An arginine on one of the target's helices was the most distinctive residue of this site: its charge, its long side chain and its backbone all met the same helix of the binder. The target was a pyridoxamine 5'-phosphate oxidase family protein from Saccharopolyspora, and the binder was an 82-residue minibinder. All structures and binding outcomes here were computed, not measured.

Target sequence: MALSAQEREQFLAEPHTGSLAVAWTNGRAPMTVPIWYHYSPGEELWISTGAQSRKAEAIRAAGRFSLLAQRIEPTVRYVSVEGPVTRIEAGSEEASRRMAERYLPPEAAANFVEYERTELGEHVTIYMRPEHWLSAEMGSF

Starting binder: GLEEDIRRLLALVEALKEVNPRKAAAAVDGRVTDVLFDIEDGKPGLLTDEQVADALGLVERFVERVLSEEERAQVARAAARR

In silico complex, binder last:
Amino acid sequence: MALSAQEREQFLAEPHTGSLAVAWTNGRAPMTVPIWYHYSPGEELWISTGAQSRKAEAIRAAGRFSLLAQRIEPTVRYVSVEGPVTRIEAGSEEASRRMAERYLPPEAAANFVEYERTELGEHVTIYMRPEHWLSAEMGSF
Amino acid sequence: GLEEDIRRLLALVEALKEVNPRKAAAAVDGRVTDVLFDIEDGKPGLLTDEQVADALGLVERFVERVLSEEERAQVARAAARR
């Protein structure tokens, strides 16, 4: 059964490991990889990645992407959302902190932010407006 | 050498995915993902020694700095099996 609008937004707001899907520039099937994402109901979804990465290149070229979140326990559920990229901003320590605190306990989050600052180089934050939703609550298997 | 560093990188990445796939999603990003794309596409000849060593070092430092002590031990055991 599909989720209500409120249910799907609330599910996406939970810190699931996302699956990014974005068109390649070379005609292959879409790039599909795990990724952290940030989402709050009613707001744009965003991700962060290296400014010169192939993920960033593909997203810039396509101008849109899809994000799938799913779980298996206590029941099988998924939410997929897609839409256009609305803006790309230089990464910031605040954006990094918000993302890390979503997925990690406080000490690990602080360590990740420092690791990102010292090791990973230039990042961008990429925002997408959710336009098309797919969802299902599938129960226990 | 390059081939050994590739082997070590792949073993470490797979161990991290096995132990904590949520954290692996953050570790396998940017330069690491780009190196893995070339390896998995059968194009390791496009990679320099420096690129592979950089990717391996990034994942090693993620494991050292971001994982819990128990997770680090689990990754070490899982990587040794590969």

That arginine was R54. With K55 and R28, it formed a positively charged patch on the target, facing binder helix 3. Binder helix 2 lay along target P34, I35 and W36, while helix 4 covered target F112, Y115, E119 and L120. Each variant was made from the baseline, meaning the best design up to that point, and compared with it.

The predicted outcome of P21V was a loss of binding. In binder helix 2, both proline and valine only grazed target T17, so the contacts did not explain the result. Proline may have helped shape the beginning of the helix, and it was retained.

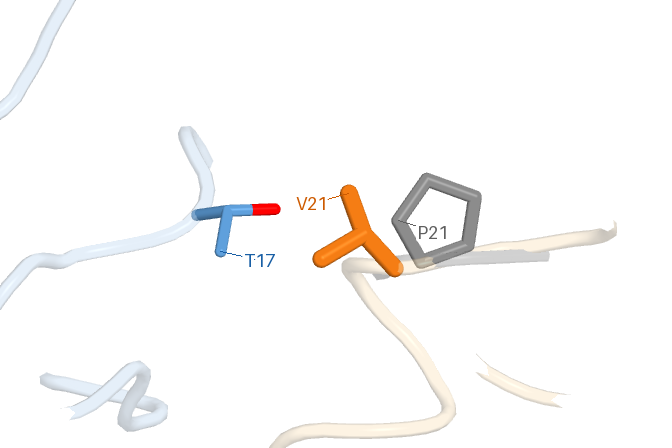
P21V beside target T17, with the old side chain in gray, the new one in orange and target residues in blue. Dashes in these pictures mark polar contacts in a single prediction; only those that persist from model to model count as bonds in the text.

The L58E variant was predicted to bind far more weakly than the baseline. L58, in binder helix 4, had rested against target E119 and L120 and hydrogen-bonded through its backbone to Y115. The variant could not be placed reliably on the target, leaving its contacts unknown. Plausibly, glutamate gave up hydrophobic packing and brought a negative charge too near target E119. The edit was dropped.

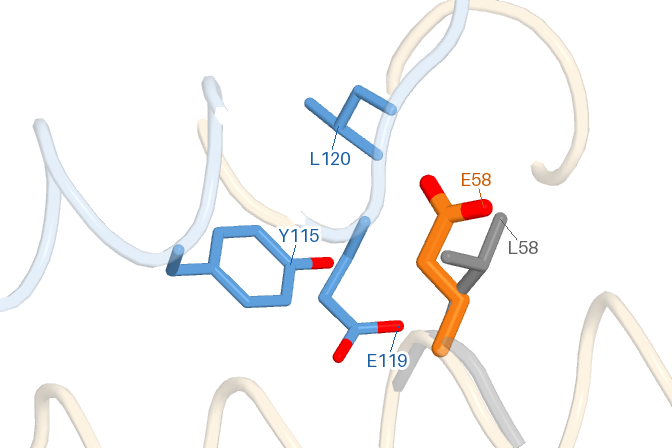
L58E with target Y115, E119 and L120.

R61Q with F62D was worth a look, because the pair severely impaired predicted binding. On binder helix 4, R61 had formed a salt bridge with target E119 and leaned on Y115, while F62 had packed against target F112 and Y115. No trustworthy binding arrangement emerged for the variant. Losing a charge pair and putting aspartate against aromatic rings could both have hurt, but their shares could not be separated. Neither edit was kept.

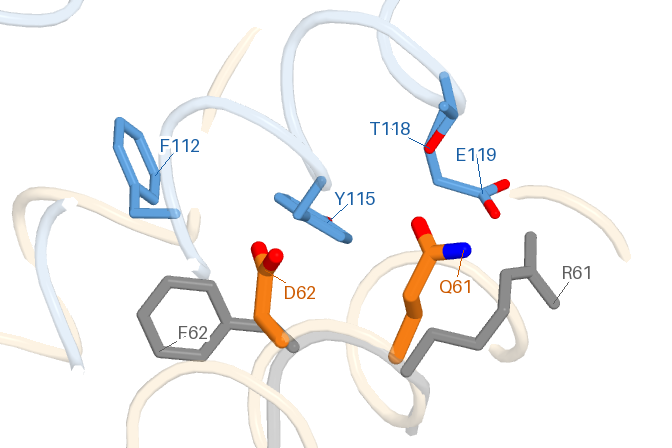
R61Q and F62D laid onto the earlier design's pose, with target F112, Y115, T118 and E119.

Binding after F62I was predicted to be greatly reduced. The variant's position on the target was uncertain, so no new contacts could be assigned. Isoleucine is hydrophobic too, but it is smaller and branches near the backbone. The result suggested that target F112 and Y115 needed the reach or flat face of the phenylalanine ring, beyond simple greasiness. F62 stayed.

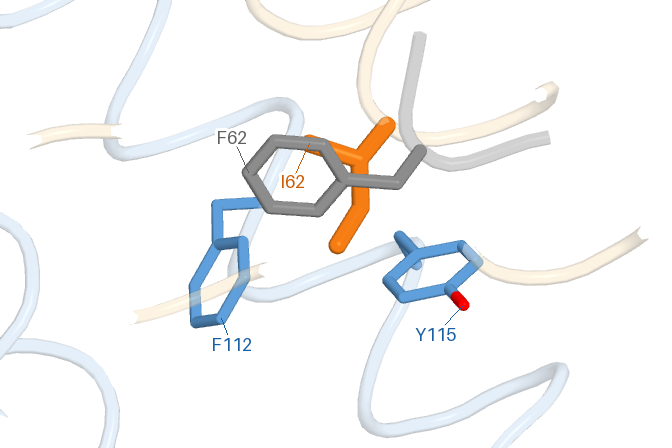
F62I with target F112 and Y115.

Once D41N was introduced, binding was expected to fall far below the baseline. D41, in binder helix 3, had made a salt bridge with target R28, which asparagine merely brushed. Because the two side chains are nearly the same size, the missing negative charge was the likeliest cause. The baseline kept its aspartate.

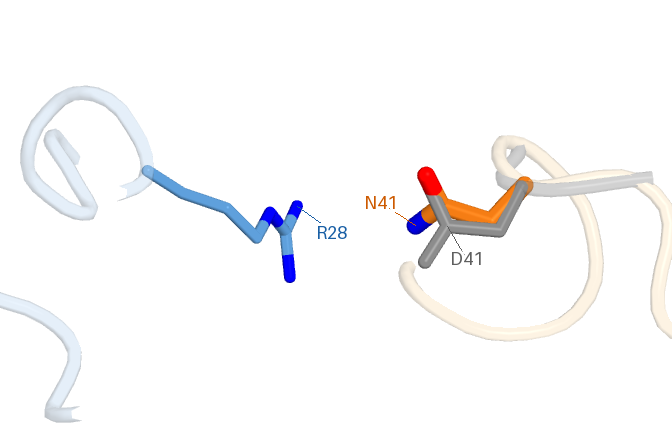
D41N with target R28.

When D38Y was applied, predicted binding went down sharply. D38, about a turn earlier on binder helix 3, had formed a salt bridge with target R54. Tyrosine can stack against arginine, but here it hardly made contact, apparently offering nothing to replace the charge pair. This edit was also discarded.

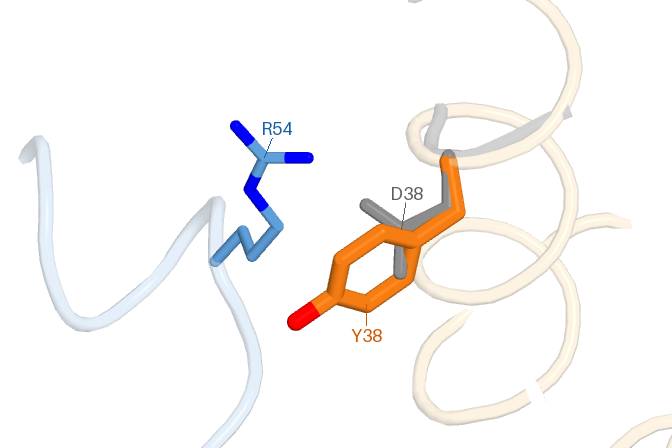
D38Y with target R54.

For K17R, the computed outcome was an improvement in binding. This position lay in binder helix 1, and neither lysine nor arginine held a lasting contact with the target, so the interface gave no direct explanation. An effect on the binder's own fold was possible. K17R became part of the baseline.

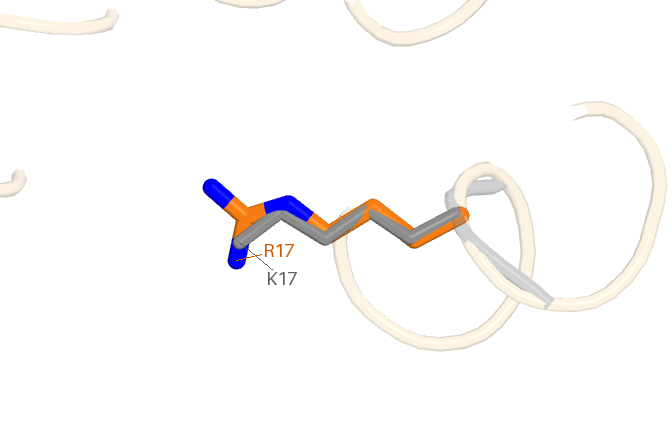
K17R, with no target residue close enough to be drawn.

The variant combining F62D and R65Y was computed to bind far more weakly than the new baseline. Binder R65, in helix 4, had paired with target E119, lain against Y115 and made a backbone hydrogen bond to N111. The variant had no dependable placement. As in the earlier variants at binder position 62, the aromatic ring was gone, but the loss of arginine could also have contributed. Both edits were left behind.

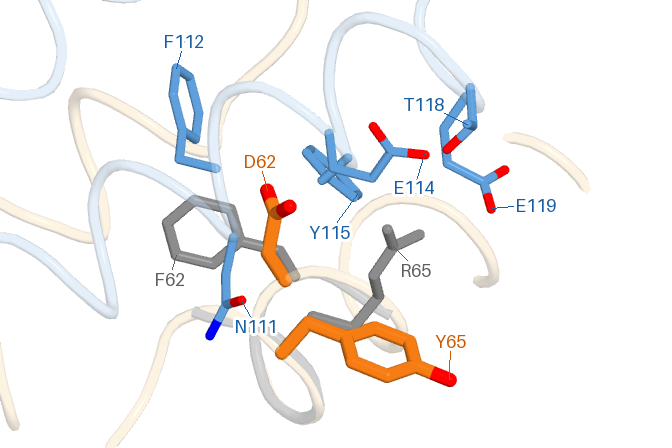
F62D and R65Y laid onto the earlier design's pose, with target residues including N111, F112, Y115 and E119.

L58A with R65N deserved a look, because it greatly weakened modelled binding. Alanine only skimmed target Y115 and E119 and no longer reached L120. Asparagine preserved the backbone hydrogen bond to target N111 but lost the E119 salt bridge and the Y115 packing. Elsewhere, binder A27 gained a backbone hydrogen bond to target Y115, binder R61 stopped packing against that tyrosine, and binder R31 lost its bond to the backbone of target L120. Together, the shorter side chains seemed to loosen the seating of helix 4, and neither was adopted.

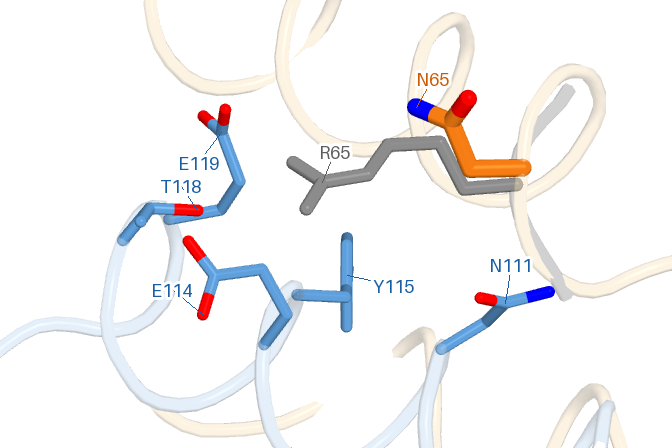
R65N with target N111, E114, Y115, T118 and E119.

After R22N and A25N, both in binder helix 2, predicted binding was much reduced. R22 had lain against target Y103 and hydrogen-bonded to its backbone, while using its own backbone to bond to W36. N22 bonded to target T17 and W36 but let go of Y103. Binder A25 had nestled against target P34 and I35, whereas N25 kept only P34.

Farther away, binder V66 gained packing against target Y115 as binder R61 lost it, and binder D34 came off target S53. Asparagine may have been too short at position 22, or too large and polar at 25. The baseline was unchanged.

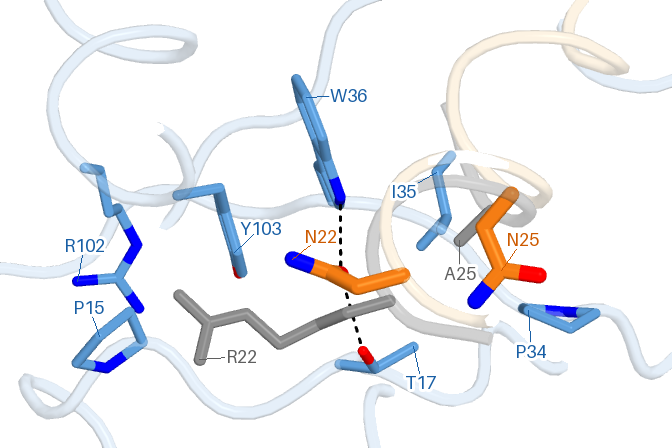
R22N and A25N with target residues including T17, P34, I35, W36 and Y103.

Once L2R and R22Q were made together, binding was expected to increase relative to the baseline. Position 2, in binder helix 1, had no persistent target contact before or after. Q22 kept the backbone bond to target W36 and the packing against Y103, and traded the bond to the Y103 backbone for hydrogen bonds to T17 and the backbone of P15. One methylene longer than asparagine, glutamine appeared able to serve these polar groups while still touching the tyrosine. That was a plausible explanation, although neither edit was tested alone. Both were carried forward.

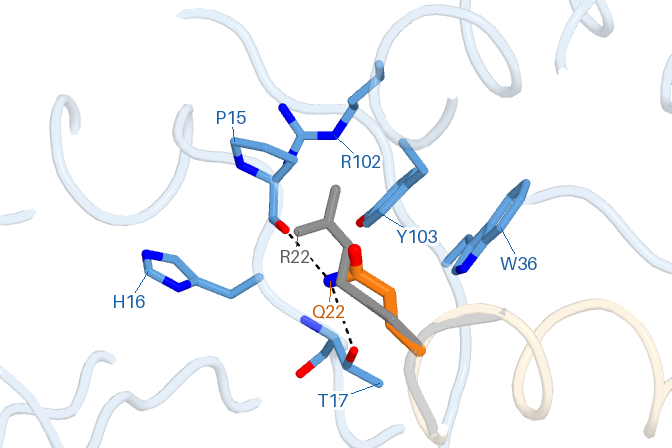
R22Q with target P15, H16, T17, W36, R102 and Y103.

With F37L and D41Q applied, computed binding dropped steeply. F37, in binder helix 3, had spanned target W24, M31, V33 and R54, while leucine held only R54. Q41 lost the salt bridge to target R28 and made just glancing contact with W24, R28 and R54. Since removing this charge had already been costly in D41N, the decline could not be pinned on the missing ring. Neither edit was retained.

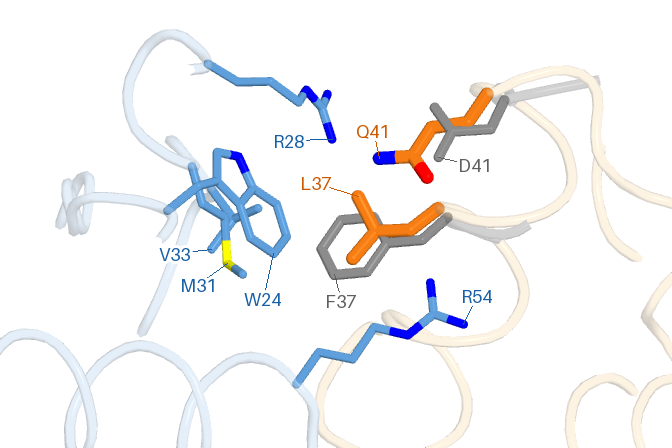
F37L and D41Q with target W24, R28, M31, V33 and R54.

The predicted result of T33E was better engagement of the target. In the baseline, this threonine on binder helix 3 scarcely reached target K55. Glutamate formed a salt bridge with that lysine and also packed against target V33. Its length and charge apparently suited the basic patch well enough to outweigh lost packing between binder D34 and target S53, and between binder R65 and target Y115. T33E joined the baseline.

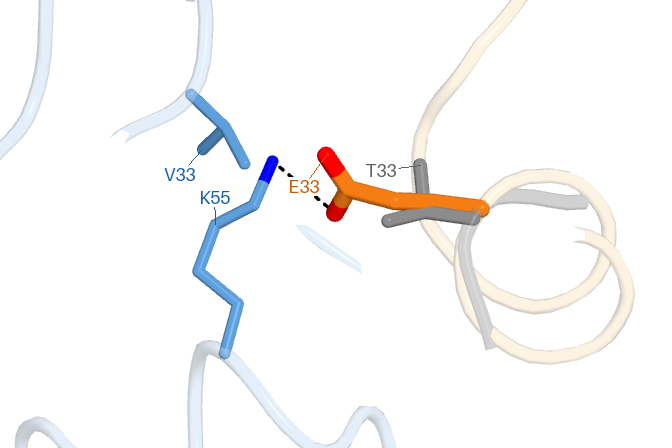
T33E with target V33 and K55.

The D29Q variant was predicted to bind about as strongly as the baseline. D29, in the loop between binder helices 2 and 3, had a hydrogen bond to target T49 and a salt bridge with K55. Glutamine gave up both and lightly touched target F112 and L120. Binder E33, now also paired with K55, may have made this charge dispensable. With no clear gain, D29 stayed.

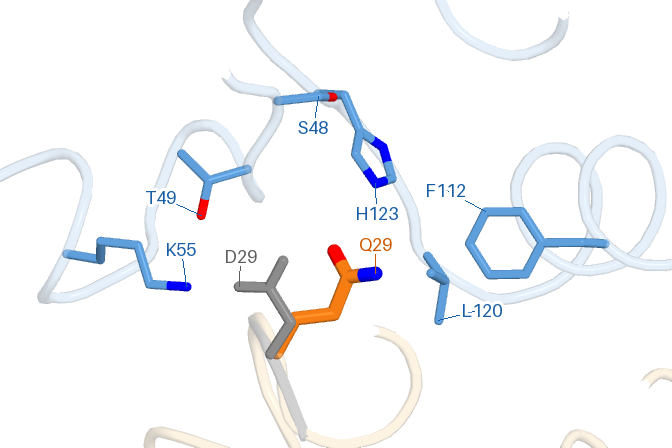
D29Q with target S48, T49, K55, F112, L120 and H123.

D29E was worth a look, because it left predicted binding essentially where it was. Glutamate preserved the hydrogen bond to target T49 and the salt bridge with K55, and added packing against T49. The loop seemed to accommodate a longer side chain without profiting from it, so the edit was not taken up.

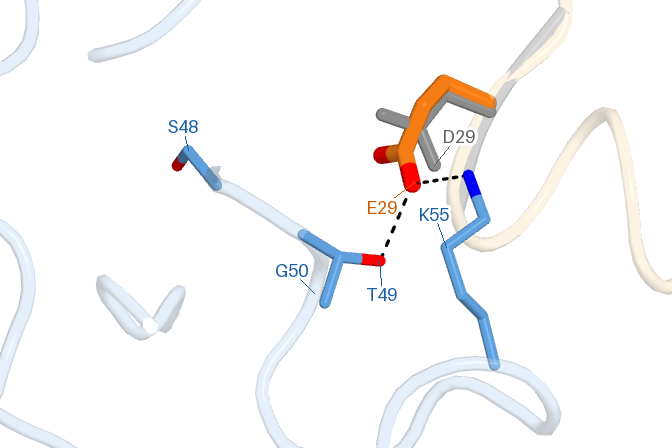
D29E with target S48, T49, G50 and K55.

Binding after A25K and L58F was modelled as far weaker. Binder A25 had fitted against target P34 and I35, and binder L58 against target E119 and L120, but the variant found no convincing fit. Lysine may have crowded the target strand or been repelled by the basic patch, and phenylalanine may have been too bulky for leucine's place. Neither edit was isolated, and both were dropped.

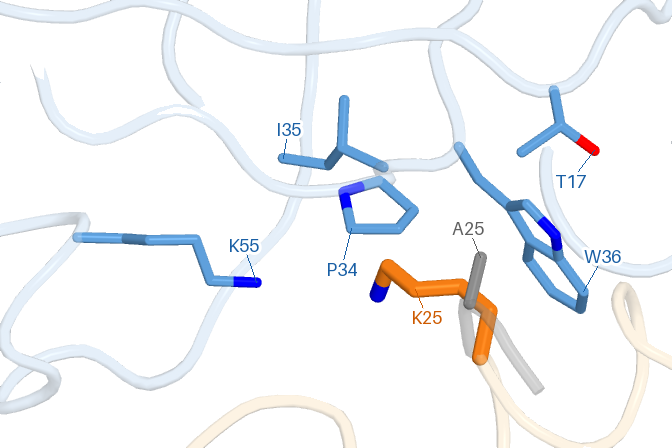
A25K with target T17, P34, I35, W36 and K55.

The best design overall carried L2R, K17R, R22Q and T33E. It was predicted to bind far better than the starting binder, and its interface was modelled with confidence.

Final binder: GREEDIRRLLALVEALREVNPQKAAAAVDGRVEDVLFDIEDGKPGLLTDEQVADALGLVERFVERVLSEEERAQVARAAARR

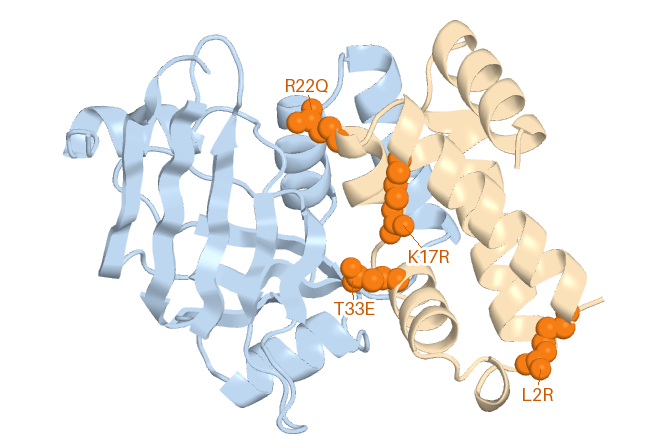
The final complex, with the target in pale blue, the binder in pale orange and the side chains that differ from the start as orange spheres.

For this target, the predictions favored an acidic face on binder helix 3: E33 for target K55, D38 for R54 and D41 for R28, with the ring of binder F37 in their midst. On helix 4, they favored aromatic F62 against target F112 and Y115, and leucine at 58 against target L120. Binder R61 and R65 complemented target E119, although they, like F37, were only changed alongside other residues. With the same caveat, helix 2 did best with glutamine at 22 and a small alanine at 25. Loop position 29 tolerated either glutamine or glutamate, and the arginines retained in helix 1 had no evident role in direct contact.

The predictions argued against replacing the acids at binder positions 38 and 41 with neutral residues, giving up the ring at 62, putting an acid at 58, or swapping P21 for valine. Less directly, they also disfavored larger polar side chains at 25.